# Refining a minibinder against SoxS, mutation by mutation

A phenylalanine on a loop of the regulatory protein SoxS, from Rhodobacterales, marks one end of the site studied here. From there the surface runs past a strand bearing a glutamate to a methionine-rich helix. The binder is a helical miniprotein of 86 residues. Every structure and outcome described here is a computational prediction, and nothing has been measured.

Target sequence: MIRKISALLFLWVASATFSTAGTELVMVEEPGCVYCMRWNTEVGPIYPKTPEGQAAPLRRIDLTESLPADLSFRSRPVFTPTFVLMRDGQEVSRIEGYMGDNLFWGMLGMMFEQNSVHRSGG

Starting binder: MEFEEFLRRLKEFMQRNGSEEEAREMERVFRRMRRLMMRRKREGRRYYFLYRGADSEEEREAMQAFYRFIQRNARKFREFFRELQQ

Predicted complex (target, then binder):
């Protein structure tokens, strides 16, 4: 009777995990929206490089078009910009408006914390 | 628009479309946030570049109060911003 040697394989490959599957930040925008343009200038280029942007990748939708069928909003957005935290296509929370970059990051942080959005690294 | 003018306009709006008590709460919440943001500026810190939240219990409490006030009054803030854009 020959037993194979235990090769204890615990090869912990560094798990490269990115954002929780199905978590995204939906930016509701429309043509001519002044505060949308300010967000695009002040935050947009930075957002994908942040732990927040990696945990909840940005998805843009245009309010003047039909809402995507894969997204379920608690109510139709009526103001731009509106930022909707989606989990598996279901609205978890939203932030309506944009009051400058400093307040945006603080509000986003509170929303993520209150809704258990995990941000890897920091 | 400067902060004092913004706050004055928002206070007047809240007085017209809410109550005096709500307007006082709004002023308190916004002034606390401004105070903390100005302190960070004096210390050479930038909110969005460094981190995504409060660095102290005071900042956390202020941001939480601000967040809750905005969320509770979302309809009034939508209407206020529409007035500012006209």
């Amino acid at each position: 009777m020959i037993r194979k040697i235990s090769a204890l394989l615990f090869l912990w490959v560094a798990s490269a995990t990115f954002s929780t599957a199905g978590t995204e930040l939906v930016m509701v925008e429309e043509p001519g929206c002044v505060y949308c343009m300010r967000w695009n200038t002040e935050v947009g280029p930075i957002y994908p490089k942040t732990p927040e942007g990696q945990a909840a990748p940005l998805r843009r939708i245009d309010l003047t078009e039909s809402l995507p069928a894969d997204l379920s909003f608690r109510s139709r957005p009526v103001f731009t910009p509106t930022f909707v935290l989606m989990r598996d296509g279901q609205e978890v929370s939203r932030i309506e408006g944009y009051m400058g970059d400093n307040l945006f990051w603080g509000m986003l942080g509170m929303m993520f914390e209150q809704n258990s959005v995990h941000r890897s690294g920091g | 628009m400067e902060f004092e003018e913004f706050l004055r306009r928002l206070k007047e709006f809240m007085q017209r479309n809410g109550s005096e008590e709500e307007a006082r709460e709004m002023e308190r919440v916004f002034r606390r946030m401004r105070r903390l943001m100005m302190r960070r500026k004096r210390e050479g810190r930038r909110y969005y570049f460094l981190y995504r939240g409060a660095d102290s219990e005071e900042e956390r409490e202020a941001m939480q109060a601000f967040y809750r006030f905005i969320q509770r009054n979302a309809r009034k803030f939508r209407e206020f911003f529409r007035e500012l854009q006209q």

In the starting model, the binder's third helix makes most of the contacts, reaching from the target's Met110 and Glu113 across Met107, Met99 and Glu96 to Phe79 and Tyr35. Each round mutates the best design so far and is judged against it. Mutations always refer to the binder.

## Round 1: R52Y + F77Q + F81L

Together these mutations are predicted to diminish binding sharply. Originally, the binder's loop residue Arg52 grazes the target's Pro51, Gly121 and Gly122. On the third helix, Phe77 has no steady partner, while Phe81 rests on the target's Phe79 and Met99. The variant cannot be placed reliably, and with a charge and two rings changed at once, no single mutation can be blamed.

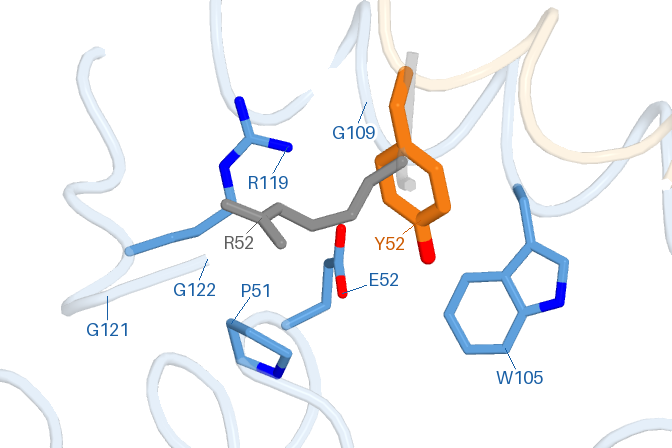
R52Y laid onto the earlier pose near target Pro51, Glu52 and Trp105, with the old side chain gray, the new one orange and target residues blue. Each close-up shows one of several predicted models, with close polar atoms joined by dashes; only those that persist from model to model count as bonds in the text.

## Round 2: R78S

R78S is expected to hurt binding. On the third helix, the binder's Arg78 lies against the target's Val78 and Phe79 and forms a salt bridge with Glu96. Serine has neither the reach for that packing nor the charge, which may explain why the variant has no dependable pose.

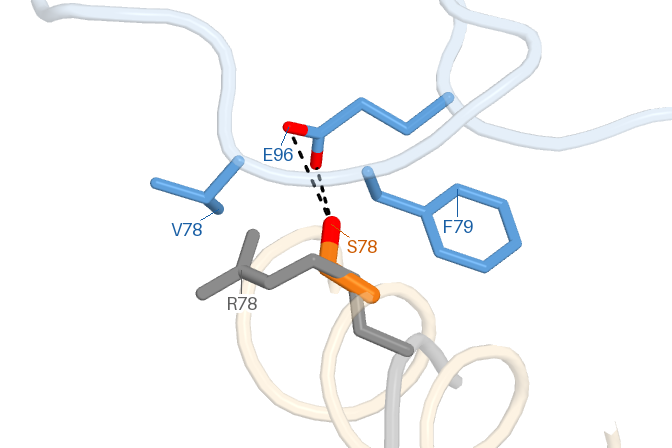
R78S beside target Val78, Phe79 and Glu96.

## Round 3: R52Y

Taken alone, R52Y is predicted to diminish binding severely, leaving the binder's placement uncertain. This mutation could therefore account for round 1 by itself. The arginine's faint contacts in the starting model do not explain so large an effect, though its charge or its role in shaping the binder's loop may matter.

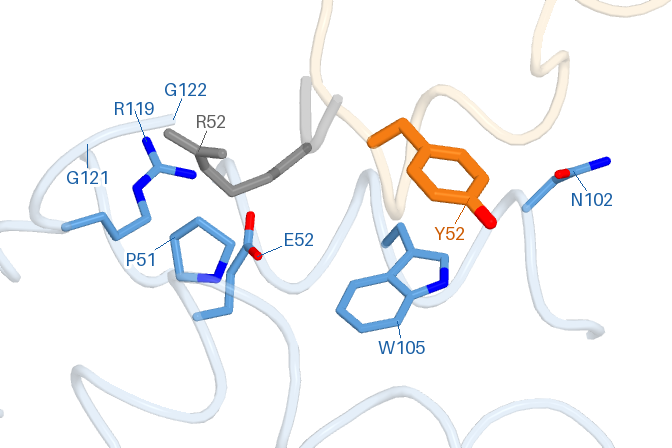
R52Y laid onto the earlier pose near target Pro51, Glu52, Trp105 and Arg119.

## Round 4: Y51L + R52W + R68Q

This combination is expected to hurt binding badly. The binder's Tyr51, next to Arg52 in the loop, only brushes the target's Gly122, and Arg68 on the third helix has no consistent contact. No reliable complex emerges. An aromatic ring again replaces Arg52, echoing round 3, but the other mutations may contribute.

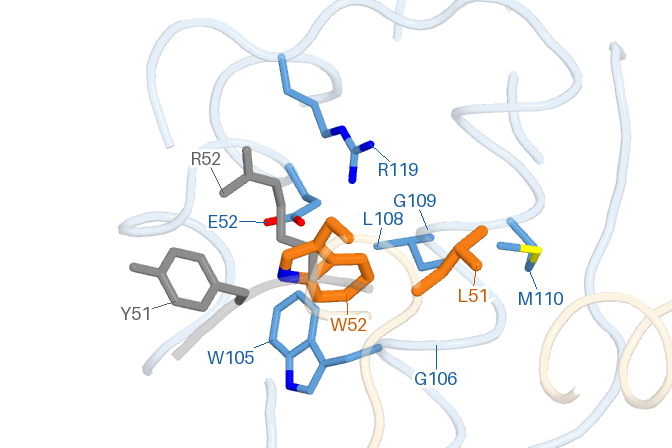
R52W and Y51L laid onto the earlier pose near target Glu52, Trp105, Met110 and Arg119.

## Round 5: M63Y

A large loss of binding is predicted for M63Y. The binder's Met63, on the third helix, lies against the target's Gly106 and Met110. Glycine leaves a shallow space on a helix surface, into which a flexible methionine can settle. A broad, rigid tyrosine may not fit, and the variant finds no convincing position.

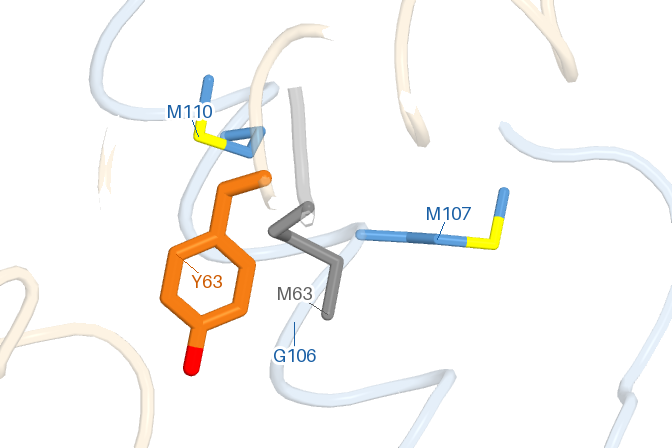
M63Y beside target Gly106, Met107 and Met110.

## Round 6: M63V

M63V is likewise expected to hurt binding greatly, with no trustworthy pose. Valine is hydrophobic but short, and it branches close to the backbone, which suits helices poorly. Since both a larger and a smaller residue fare badly, the target's Gly106 and Met110 seem to favor methionine's long, slender shape.

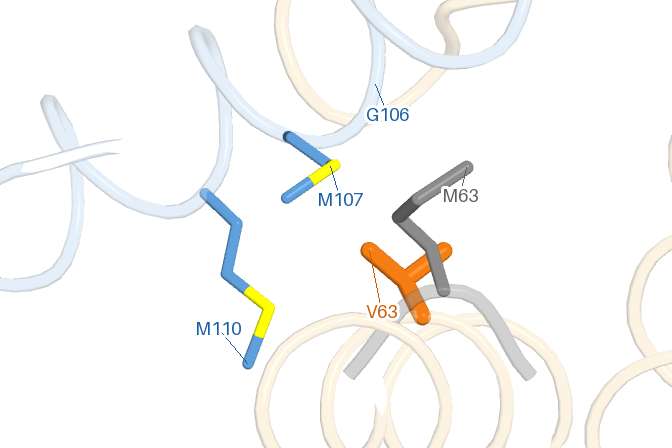
M63V beside target Gly106, Met107 and Met110.

## Round 7: R78A

The prediction for R78A is diminished binding, and the pose is again unresolved. Alanine favors helices, so its similar outcome to serine argues against helix stability as the main problem. More likely, both lose the arginine's packing on the target's Val78 and Phe79 and its pairing with Glu96.

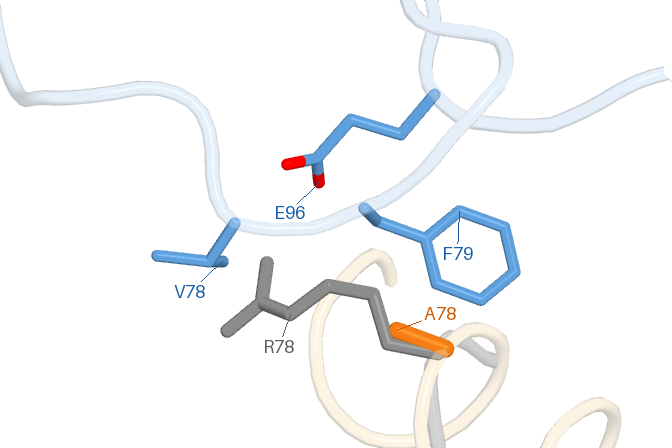
R78A laid onto the earlier pose beside target Val78, Phe79 and Glu96.

## Round 8: Y47I

Y47I is expected to leave binding about the same. The binder's loop residue Tyr47 skims the target's Asn102 and Trp105, whereas isoleucine packs against Asn102. Trading these peripheral contacts brings no evident benefit, and the starting design remains the best so far.

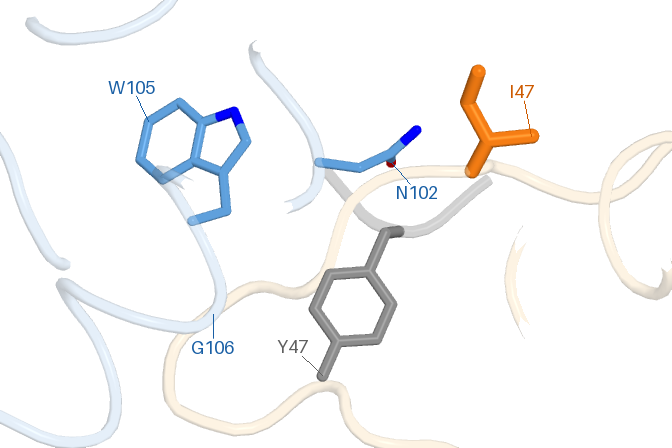
Y47I near target Asn102, Trp105 and Gly106.

## Round 9: F66I

F66I is predicted to boost binding. On the third helix, the binder's Phe66 packs against the target's Met99, Leu103 and Met107, while isoleucine only grazes the latter two. Elsewhere, the binder's Phe6 gains contact with target Met99, Phe81 with Gly97 and Leu84 with Tyr35, although the binder's Met37 leaves Leu103.

Removing the ring may let neighboring side chains settle more closely onto the target, so a residue that touches less can still serve the interface better. F66I is carried forward.

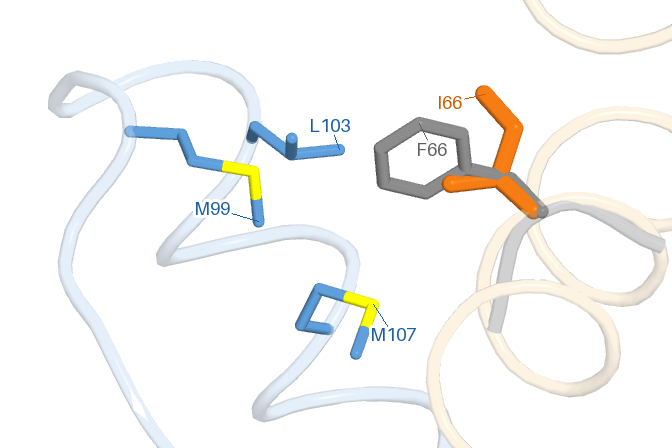
F66I beside target Met99, Leu103 and Met107.

## Round 10: F81M

F81M is expected to help binding. Near the end of the third helix, the binder's Phe81 now touches the target's Phe79, Glu96, Gly97 and Met99. Methionine keeps all of these except Glu96, and its flexible chain may follow this loop surface more easily than a ring.

The binder's Arg52 also ceases to sit near the target's Arg119, plausibly easing repulsion between like charges, while the binder's Leu84 loses target Tyr35. F81M joins F66I in the best design so far.

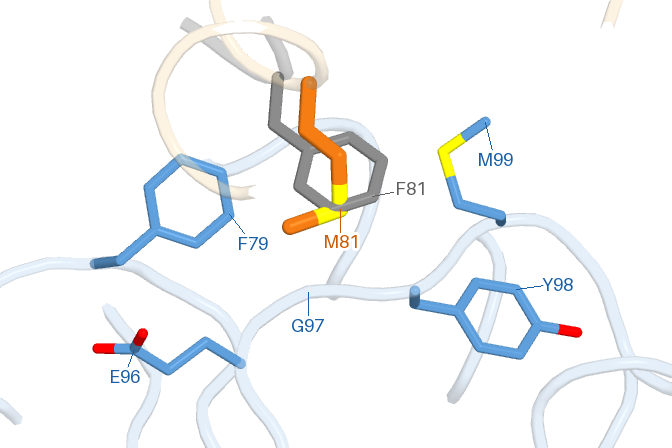
F81M beside target Phe79, Glu96, Gly97 and Met99.

## Round 11: Y67V + Q71Y + Q85F

These third-helix mutations are predicted to diminish binding substantially. The binder's Tyr67 spans the target's Met107, Met110, Met111 and Gln114, whereas valine touches Gly106, Met107 and Met110. The binder's Gln71 hydrogen-bonds to target Ser93 and the Arg94 backbone, but tyrosine instead bonds to the Met107 backbone and packs on Met107 and Met110. At position 85, phenylalanine keeps glutamine's contact with target Tyr35 and adds Phe79.

The whole binder shifts, and its Arg60 loses a salt bridge to target Glu113. The new contacts apparently cannot compensate, though the separate effects of the mutations are unknown.

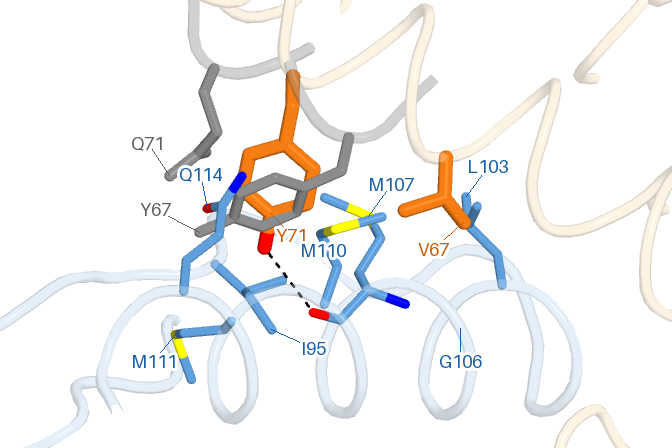
Y67V and Q71Y near target Met107, Met110, Met111 and Gln114.

## Round 12: A74Y

A steep drop in binding is predicted for A74Y. The binder's small Ala74, on the third helix, lightly touches the target's Glu96, and with tyrosine no credible pose is found. The ring may crowd the space beside that glutamate, the salt-bridge partner of the binder's Arg78. A light contact need not mean spare room.

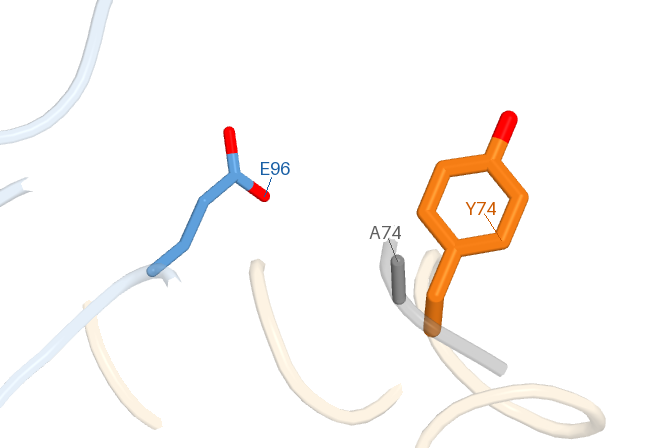
A74Y beside target Glu96.

## Round 13: Q71M

Q71M is expected neither to help nor to hurt appreciably. Methionine gives up glutamine's hydrogen bonds to the target's Ser93 and Arg94 backbone, merely brushing those residues and Met107. Meanwhile, the binder's Met37 and Tyr47 gain packing on target Asn102, and Tyr48 on Trp105. The hydrogen bonds may be worth little, or the new packing may offset them. Gln71 stays.

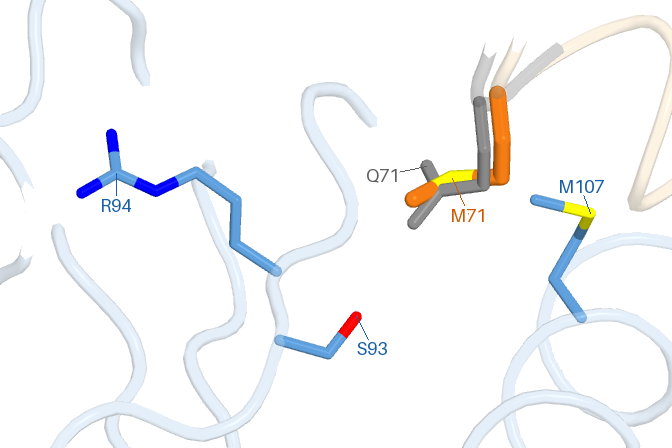
Q71M near target Ser93, Arg94 and Met107.

## Round 14: Y67E

Y67E is expected to hurt binding severely, and the complex cannot be modelled with confidence. The binder's tyrosine covers the target's Met107, Met110 and Met111 and reaches Gln114. Glutamate removes that aromatic cover and would put a charge against nonpolar side chains, where shedding water is costly. Round 11 also removed this ring, consistent with its importance.

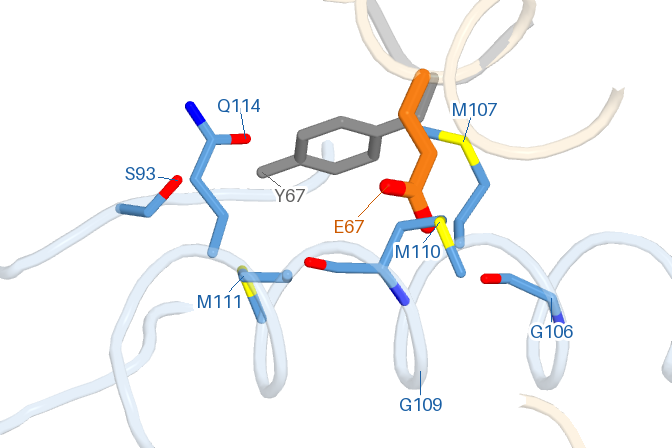
Y67E laid onto the earlier pose near target Met107, Met110, Met111 and Gln114.

## Round 15: L7F + L50F + Q64R

This set is predicted to boost binding. Binder positions 7, on the first helix, and 50, in a loop, have no steady target contact before or after. On the third helix, Arg64 keeps glutamine's packing on the target's Met110 and adds a salt bridge to Glu113. The binder's Met81 also gains target Glu96, while Tyr48 loses Asn102.

The salt bridge is an appealing explanation, but Q64R is not tested alone, and the phenylalanines could act through the binder's own fold. All three mutations are carried forward.

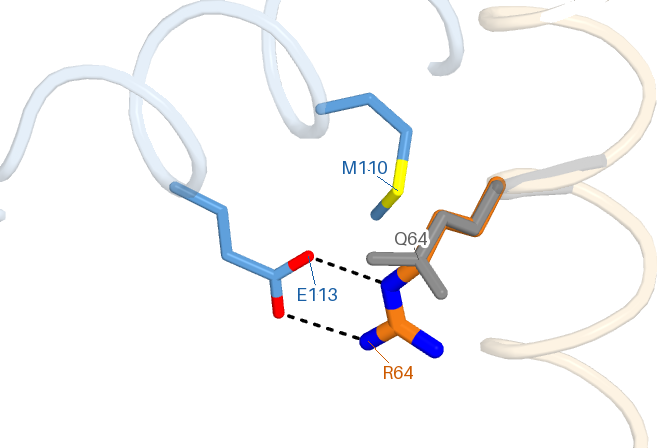
Q64R beside target Met110 and Glu113.

## Round 16: R64H + F77A + M81L

Binding is predicted to diminish greatly with these mutations, and no stable placement is identified. Histidine is shorter than the binder's Arg64 and usually neutral, making it a poor partner for target Glu113. Alanine removes the Phe77 ring, which now grazes target Glu96. Leucine puts a branched chain where Met81 lies across the target's Phe79, Glu96, Gly97 and Met99. Any of these could contribute.

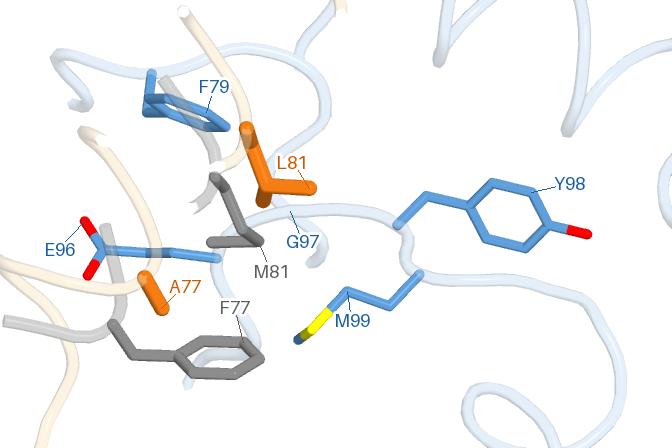
M81L and F77A near target Phe79, Glu96, Gly97 and Met99.

## Round 17: D55M

Little change in binding is expected from D55M. The binder's loop residue Asp55 has no regular partner, and methionine just reaches the target's Met110. Other contacts reshuffle: the binder's Phe3, Phe77 and Gln85 gain target Leu103, Met99 and Phe79 respectively, while Met81 loses Glu96 and Leu84 loses Met99. Gains and losses seem to balance, and the mutation is not kept.

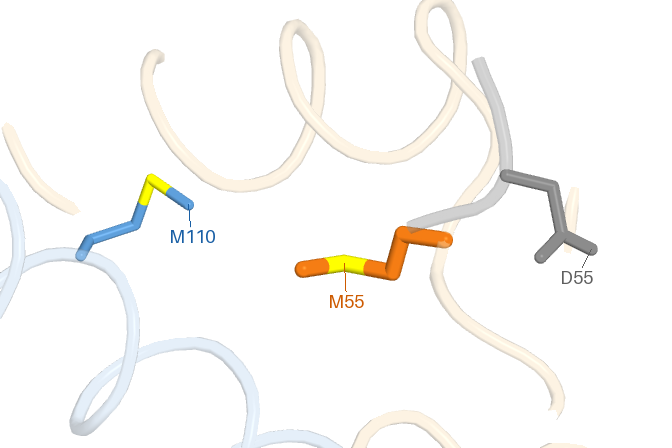
D55M near target Met110.

## Round 18: S19T

S19T is predicted to have essentially no effect on binding. Neither serine nor threonine in this binder loop makes steady contact with the target, so a neutral result fits such a conservative swap. Ser19 stays.

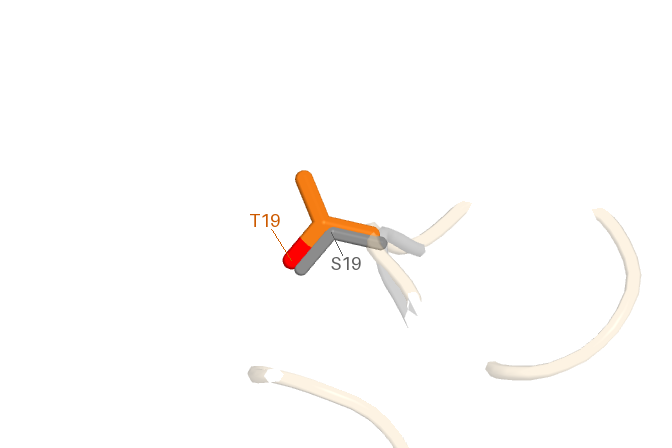
S19T, with no target residue close enough to be drawn.

## Round 19: M81I

M81I is expected to hurt binding. Isoleucine retains contact with the target's Phe79 and Met99 but loses Glu96 and Gly97. The binder's Phe77 gains target Met99 as Leu84 loses it. Both phenylalanine and methionine reach Gly97 in the preceding designs, suggesting that isoleucine is too short or too branched for this spot. Met81 is retained.

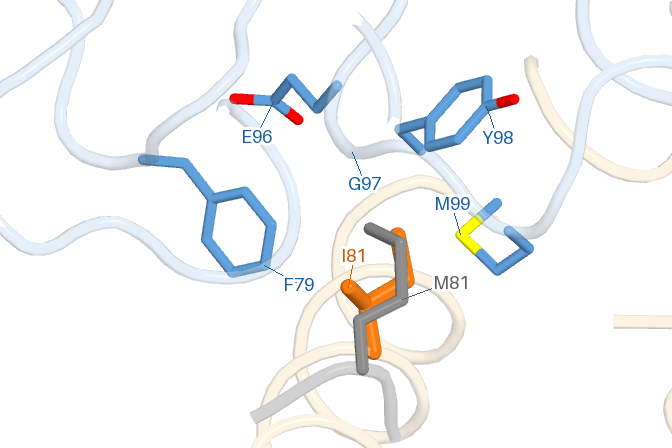
M81I beside target Phe79, Glu96, Gly97 and Met99.

## The resulting design

The overall best design comes from round 15 and carries L7F + L50F + Q64R + F66I + F81M. It is predicted to bind far better than the starting design, with a confidently modelled interface.

Final binder: MEFEEFFRRLKEFMQRNGSEEEAREMERVFRRMRRLMMRRKREGRRYYFFYRGADSEEEREAMRAIYRFIQRNARKFREFMRELQQ

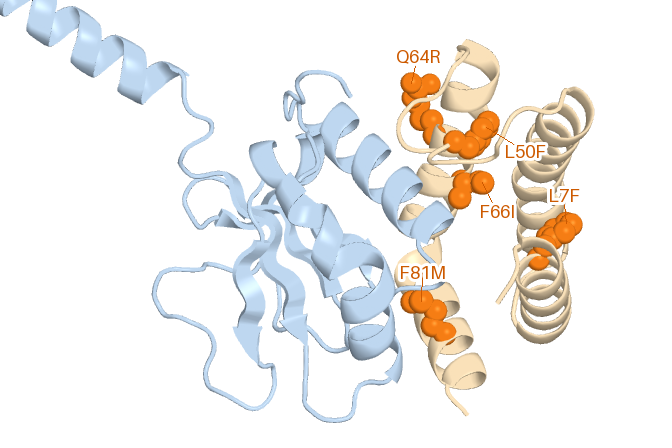
The whole final complex, with the target pale blue, the binder pale orange and side chains that differ from the start as orange spheres.

## What SoxS wants from a binder

The predictions favor a helix that covers the target's methionines with well-fitted side chains. At binder position 63, they favor methionine over tyrosine or valine against the target's Gly106, Met107 and Met110. At 67, they favor tyrosine, which covers Met107, Met110 and Met111 and hydrogen-bonds to Gln114. Isoleucine is preferred to phenylalanine at 66, while methionine does best at 81, lying across the target's Phe79, Gly97 and Met99. The binder's Phe6, Ile70 and Leu84 complete this nonpolar surface.

Around it, the models favor arginines that both pack and pair with glutamates. The binder's Arg78 pairs with target Glu96, and Arg64 with Glu113, although the latter's benefit is not isolated. In the final model, the binder's Arg52 rests on the target's Thr50 and Trp105 and pairs with its Glu52. The binder's Gln71 and Arg82 add hydrogen bonds to the target's backbone, though position 71 tolerates methionine.

The predictions argue against an aromatic ring at binder positions 52, 63 or 74, a short side chain at 63 or 78, glutamate at 67, and isoleucine at 81. The swaps tried at loop positions 19, 47 and 55 make little predicted difference.